# A nanobody against ribonuclease P protein, change by change

The target was the protein component of ribonuclease P from Gammaproteobacteria.

Target sequence: MVSFSFPRQRRLLSAGDFRHVFDQACYKAYCPGLLLLAAPSQTEETRLGFVIGKKHVRLAVNRNRIKRVVRDSFRHHQHDLPPLDIIVLAVKGAANIDTQQLHGQLDKAWRQLCRKAQTKSHQDGQAPKTRNRAAKHQA

Starting nanobody, numbered sequentially along the chain: EVQLVESGGGLVQAGGSLRLFCAASGFTVGDYSIAWLRQAPGKRREWVALISSFGYLFYADSVKDRFTISRDNAKNTVSLQMNSLKPEDTAIYFCARREPGGYKLWGQGTQVTVSS

Here is the predicted structure of the unmutated complex.
Amino acid sequence: MVSFSFPRQRRLLSAGDFRHVFDQACYKAYCPGLLLLAAPSQTEETRLGFVIGKKHVRLAVNRNRIKRVVRDSFRHHQHDLPPLDIIVLAVKGAANIDTQQLHGQLDKAWRQLCRKAQTKSHQDGQAPKTRNRAAKHQA
Amino acid sequence: EVQLVESGGGLVQAGGSLRLFCAASGFTVGDYSIAWLRQAPGKRREWVALISSFGYLFYADSVKDRFTISRDNAKNTVSLQMNSLKPEDTAIYFCARREPGGYKLWGQGTQVTVSS
Repeated sequence: MVSFSFPRQRRLLSAGDFRHVFDQACYKAYCPGLLLLAAPSQTEETRLGFVIGKKHVRLAVNRNRIKRVVRDSFRHHQHDLPPLDIIVLAVKGAANIDTQQLHGQLDKAWRQLCRKAQTKSHQDGQAPKTRNRAAKHQA
Repeated sequence: EVQLVESGGGLVQAGGSLRLFCAASGFTVGDYSIAWLRQAPGKRREWVALISSFGYLFYADSVKDRFTISRDNAKNTVSLQMNSLKPEDTAIYFCARREPGGYKLWGQGTQVTVSS
């Protein structure tokens, strides 16, 4: 019997989910101490997972703090992201992450992922421009 | 009252083209990210294309270079031009408003059938 459950759709949960991203990653963004790897989502939702190990961030409380800040930032930006499977990895320098500034750094990283994931294609005169804000709100 | 209504579906031969429309009421379409999704019989619903609130365009790999999403702010619509259609594109197509909580506002769907 298959149980209906919707609440888990935002998380990468299985080893297969993580392997998909590592195998198929085609976009990345960087902030100090963190690498964001993204592949096209295997679902219709944008999903988030973490690889933040003791090697880079020794104390569990600090790993959990980083994850909490990243999740909060993701919640504010995920509606403008395409469906991506995203892994946030700790890399060299993760022990020195300043979580007070991390939100601003992540804001830039989400925008970088959007720009890299954008597909250039022909459309009927509605391509994005540097002043697209005015055209988008005037209709 | 806030709603989305799809139109433009139908029967078309493989290799043909079709244009779908998503008309928005009760909100300005340009203020939101609007997506097209589709669901084939017996399959999970899948994302097809997205136009972000900032005007960026995104496509699923299976439709890249064949489908084009666009927005008409004067008519308050989003459209999906579908070229080089294949039988595997057969599905009910939905437009949906993307929100922080996921896809919260949906249209009723329009059927697209591609015969071989």

Every structure and every effect on binding described here was predicted by computer, not measured.

## CDR1 and CDR2

The first variant carried F58N in CDR2, and computed binding went down sharply. The binder's Phe58 had rested against the target's Pro82, Cys114, Ala117 and Gln118. With asparagine, the nanobody could not be placed reliably. A small polar amide is probably a poor substitute for a ring on this largely nonpolar patch.

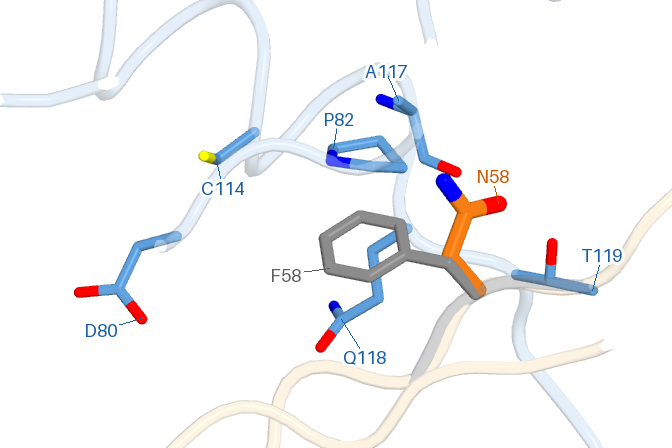
F58N overlaid on the earlier pose near target Pro82 and Cys114, with the old side chain gray, the new one orange and target residues blue. These views use one predicted model apiece and draw its polar contacts as dashes; the text counts only contacts that most of the models share.

S33R, in CDR1, was expected to hurt badly. Ser33 had hydrogen-bonded to the target's Asp80 and the backbone of His79, and the variant had no dependable pose. Although arginine can pair with aspartate, it may have been too long for a site that serine already reached.

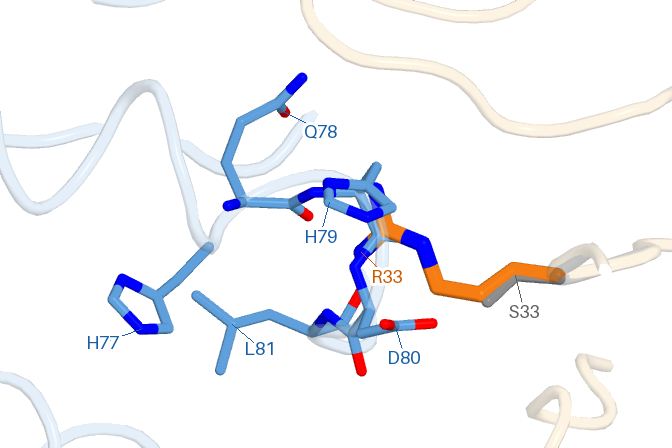
S33R overlaid on the earlier pose, beside target His79 and Asp80.

With S52T in CDR2, the modelled interface deteriorated. Ser52 had only grazed the target's Asp80, yet threonine left the binding position uncertain. Its extra methyl group may have crowded the loop, but so faint a contact explains little.

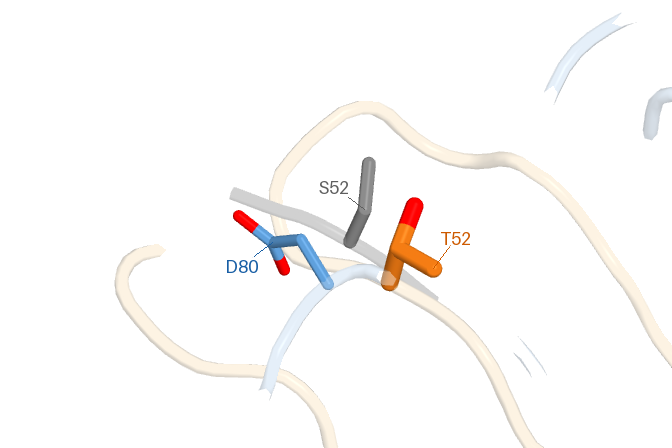
S52T beside target Asp80.

S33H+F58I sent computed binding far down. It replaced both the serine bonded to target His79 and Asp80 and the ring lying on target Pro82, and no trustworthy pose emerged. Added bulk at binder position 33, the missing ring at 58, or both could have been responsible.

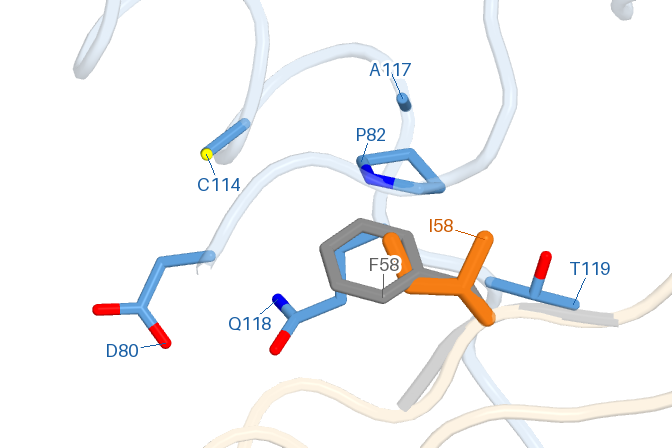
F58I overlaid on the earlier pose, near target Pro82, Cys114 and Ala117.

With F58Y+Y59S, both in CDR2, the modelled interface improved greatly. Tyr58 kept phenylalanine's packing partners and added a hydrogen bond to the backbone of target Cys114. Position 59 exchanged packing against target Thr119 for a hydrogen bond from its own backbone. The pose shifted, and framework Lys64 lost contact with that threonine.

Tyrosine plausibly suited position 58 by offering a hydroxyl without giving up the ring, although neither change was tested alone. This variant replaced the starting sequence as the working design.

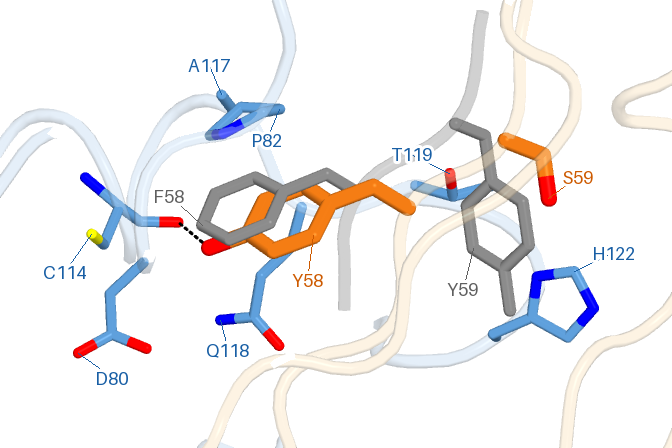
F58Y+Y59S with target Pro82, Cys114, Gln118 and Thr119.

## CDR3 and the middle of CDR2

L57V+R98I was expected to hurt severely. In CDR2, Leu57 had made a backbone-to-backbone hydrogen bond with target Thr119 and leaned on His122. In CDR3, Arg98 had bonded to the backbone of target Gln78 and Leu81 while lying against His79. The variant's placement was unreliable. Isoleucine's side chain cannot donate hydrogen bonds, a likely cost, though valine may also have contributed.

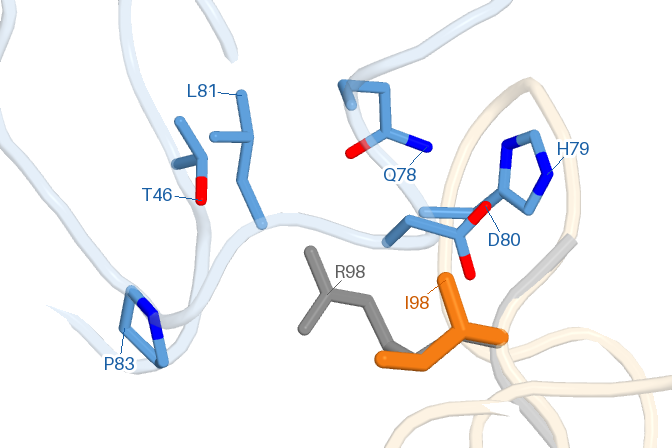
R98I overlaid on the earlier pose, near target Gln78, His79 and Leu81.

K104R, in CDR3, left computed binding about level. Neither lysine nor arginine kept a lasting contact with the target, which may be why exchanging these positive side chains mattered little. The backbone of binder Pro100 gained a hydrogen bond to target Arg10 without evident benefit, and Lys104 stayed.

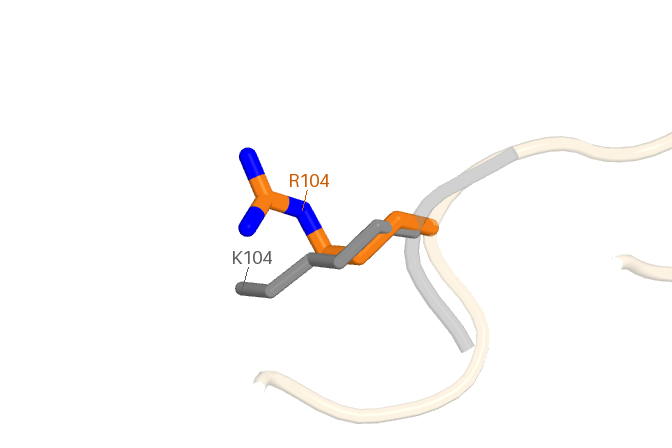
K104R, with no target residue near enough to draw.

After G55N in CDR2, the modelled interface was essentially no better or worse. Gly55 had merely brushed target Pro128, and asparagine found no consistent partner for its amide. The working design kept glycine.

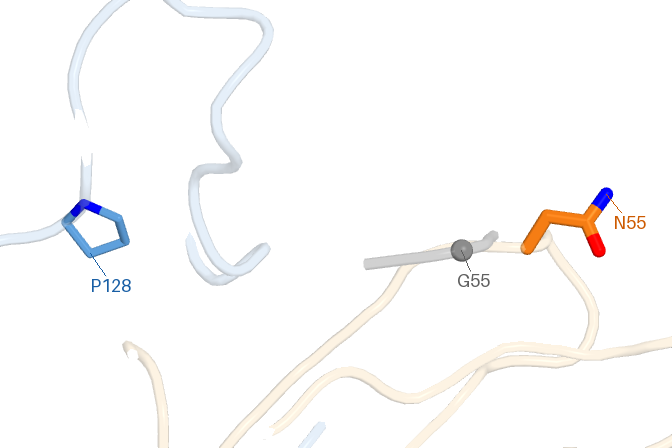
G55N near target Pro128.

G102W, in CDR3, made computed binding go up. Gly102 had only skimmed target Arg10 and Gln78. Tryptophan packed against both, and also against the target's loop residues Phe6 and Pro7 and helical Phe74 and Arg75. Its broad indole probably suited this mixture of rings and long side chains, covering surface that glycine could not reach.

As the pose adjusted, binder Gly101 formed backbone hydrogen bonds with target Arg75 and Gln78. There were apparent costs: binder Pro100 lost its bond to target Gln78, binder Tyr103 left target Glu44, and binder Lys104 approached the target's similarly charged Arg10. Trp102 was carried forward.

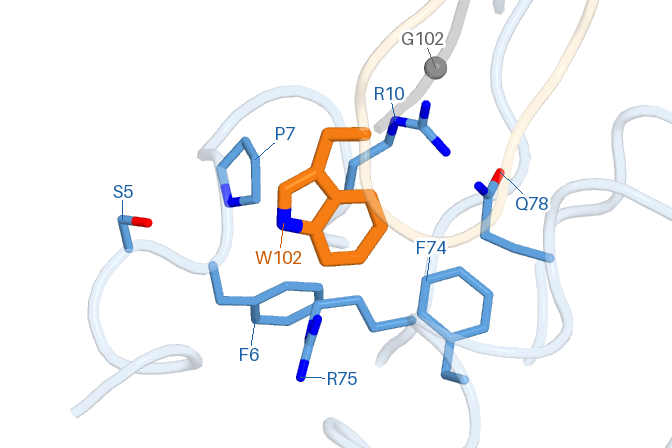
G102W among target Phe6, Pro7, Arg10, Phe74, Arg75 and Gln78.

Y56E, in CDR2, caused the modelled interface to deteriorate markedly. Tyr56 had lain against target Cys114, Arg115 and Gln118, whereas glutamate yielded no convincing pose. A possible charge pair with that arginine apparently could not replace the ring's broad packing surface.

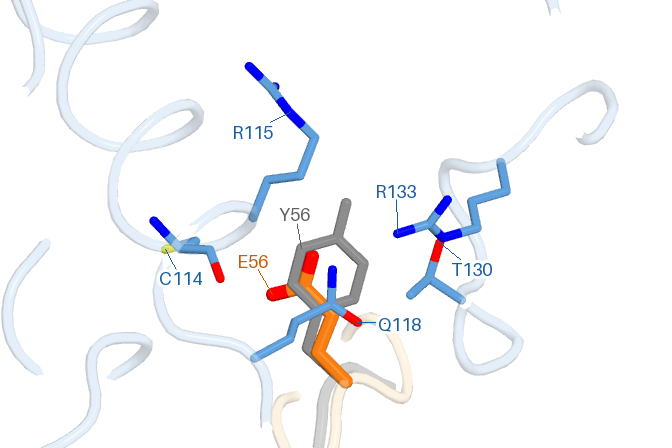
Y56E overlaid on the earlier pose, near target Cys114, Arg115 and Gln118.

## Around the target helix bearing His79 and Asp80

Computed binding went down steeply with P100G in CDR3. Pro100 had packed against target His79, while glycine instead made a backbone hydrogen bond to Gln78. In the shifted pose, binder Gly101 traded its bonds to target Arg75 and Gln78 for one to Arg10, and binder Arg98 also lost its bond to Gln78. Renewed contact between binder Tyr103 and target Glu44 did not compensate.

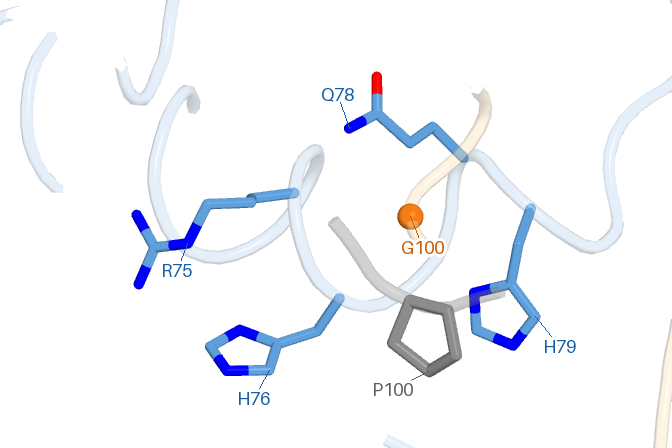
P100G beside target Arg75, His76, Gln78 and His79.

P100A was expected to hurt greatly as well. Alanine made only glancing contact with target Arg10, Gln78 and His79. Binder Gly101 and Tyr103 rearranged as before, and binder Leu50 came away from target Pro82. Together, the two replacements suggested that proline supplied both packing and a constrained backbone that held its neighbour against the helix.

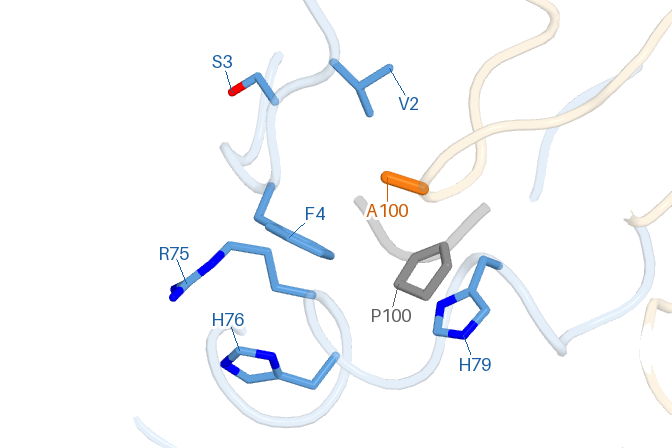
P100A with target Phe4, Arg75, His76 and His79.

The modelled interface deteriorated with S53G in CDR2. Ser53 had hydrogen-bonded to target Asp80 through both backbone and side chain, but glycine scarcely reached it, and the pose moved. A hydroxyl and a backbone amide can grip a carboxylate together, which probably made serine a good fit.

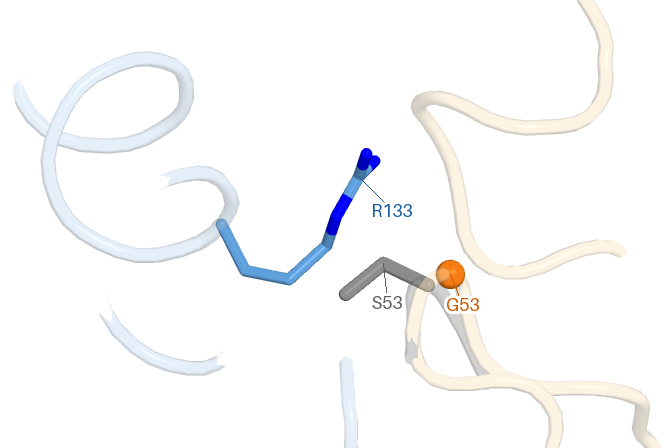
S53G with the old binder overlaid on the new pose and target Arg133 drawn.

R98N, in CDR3, drove computed binding far down. Asparagine still packed against target His79 and now bonded to its backbone, but arginine's bonds to the backbone of target Gln78 and Leu81 disappeared. Binder Leu50 also lost contact with target Pro82. Polarity alone seemed insufficient without arginine's reach and spread of donors.

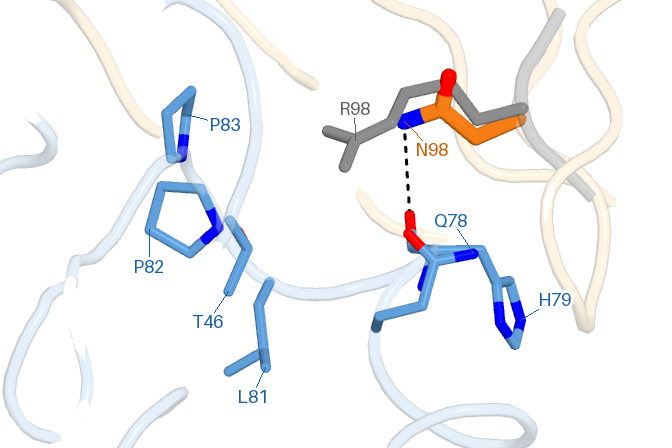
R98N near target Gln78, His79 and Leu81.

With W102D, the modelled interface deteriorated heavily. Aspartate formed a salt bridge with target Arg10 but gave up all of tryptophan's packing. The pose shifted, removing binder Gly101's bond to target Arg75 and the packing of binder Leu37 and Leu50 against target Glu44 and Pro82. Taken with the earlier glycine, this suggested that covering the patch mattered more than matching its charge.

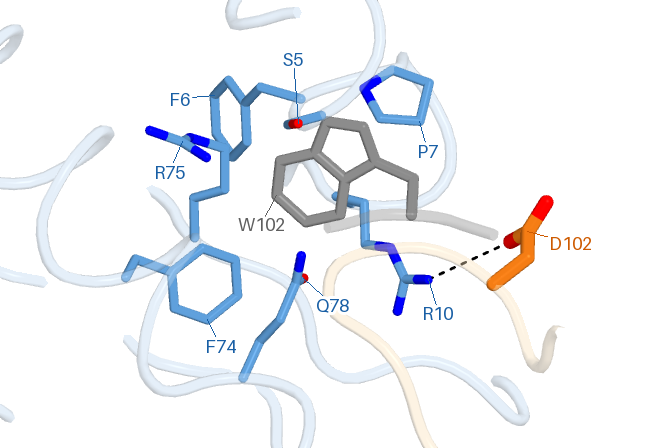
W102D among target Phe6, Arg10, Phe74 and Arg75.

E99Q, in CDR3, was expected to help. Glu99 had made a backbone hydrogen bond to target Gln78, while glutamine only lightly touched Gln78 and His79, so the contacts did not explain the gain. Removing a negative charge while keeping a similar shape may have been useful. Gln99 joined the working design.

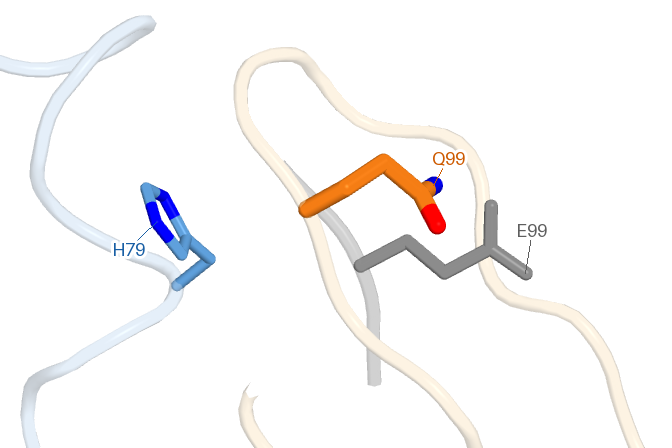
E99Q beside target His79.

## CDR2 beside the target's Thr119 loop

L57G brought computed binding down by a wide margin. Glycine kept leucine's backbone pairing with target Thr119 and added a backbone bond to Gln118, but the nanobody shifted. Framework Leu37 lost its packing against target Glu44, framework Arg45 lost its salt bridge to the same residue, and binder Phe54 left target Asp80.

Binder Glu46 also moved near the like-charged Glu44. New contacts from binder Trp47 and Thr68 to target Glu44 and His122, respectively, did not offset these costs. Leucine may have steadied the strand in a way that flexible glycine could not.

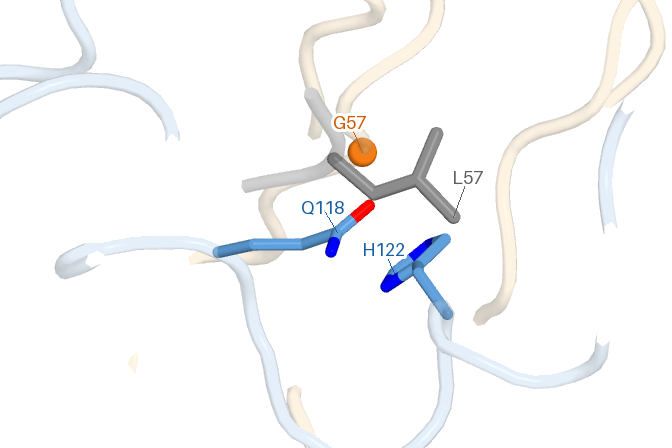
L57G with the old binder overlaid on the new pose, near target Gln118 and His122.

## The whole interface

The best design combined F58Y+Y59S+E99Q+G102W. Its computed binding was far above that of the starting nanobody, and its interface was predicted with confidence.

Final sequence: EVQLVESGGGLVQAGGSLRLFCAASGFTVGDYSIAWLRQAPGKRREWVALISSFGYLYSADSVKDRFTISRDNAKNTVSLQMNSLKPEDTAIYFCARRQPGWYKLWGQGTQVTVSS

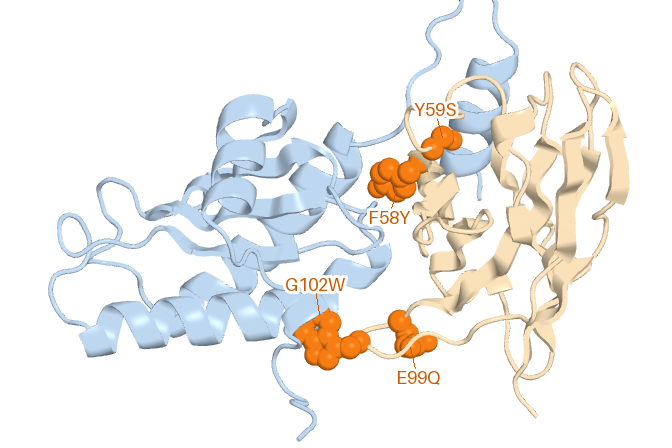
The final complex, with the target pale blue, the binder pale orange and side chains differing from the start as orange spheres.

The predictions favored aromatic side chains on separate target patches. Binder Trp102 covered the surface around target Phe6, Arg10 and Phe74, while binder Tyr56 and Tyr58 lay around target Cys114 and Gln118. Tyr58 was favored together with Ser59, so their individual contributions remained unresolved.

Along the target's Arg75 to Leu81 stretch, the predictions favored small serines at binder positions 33, 52 and 53, a long hydrogen-bond donor in Arg98, neutral Gln99 and rigid Pro100. Binder positions 55 and 104 tolerated the replacements tried.

The changes to avoid, according to these predictions, were enlarging Ser33 or Ser52, stripping the hydroxyl from Ser53, shortening Arg98, exchanging the rings at 56, 58 or 102 for smaller polar or acidic groups, and loosening the backbone at Leu57 or Pro100. A new hydrogen bond or salt bridge was not enough by itself to raise computed binding.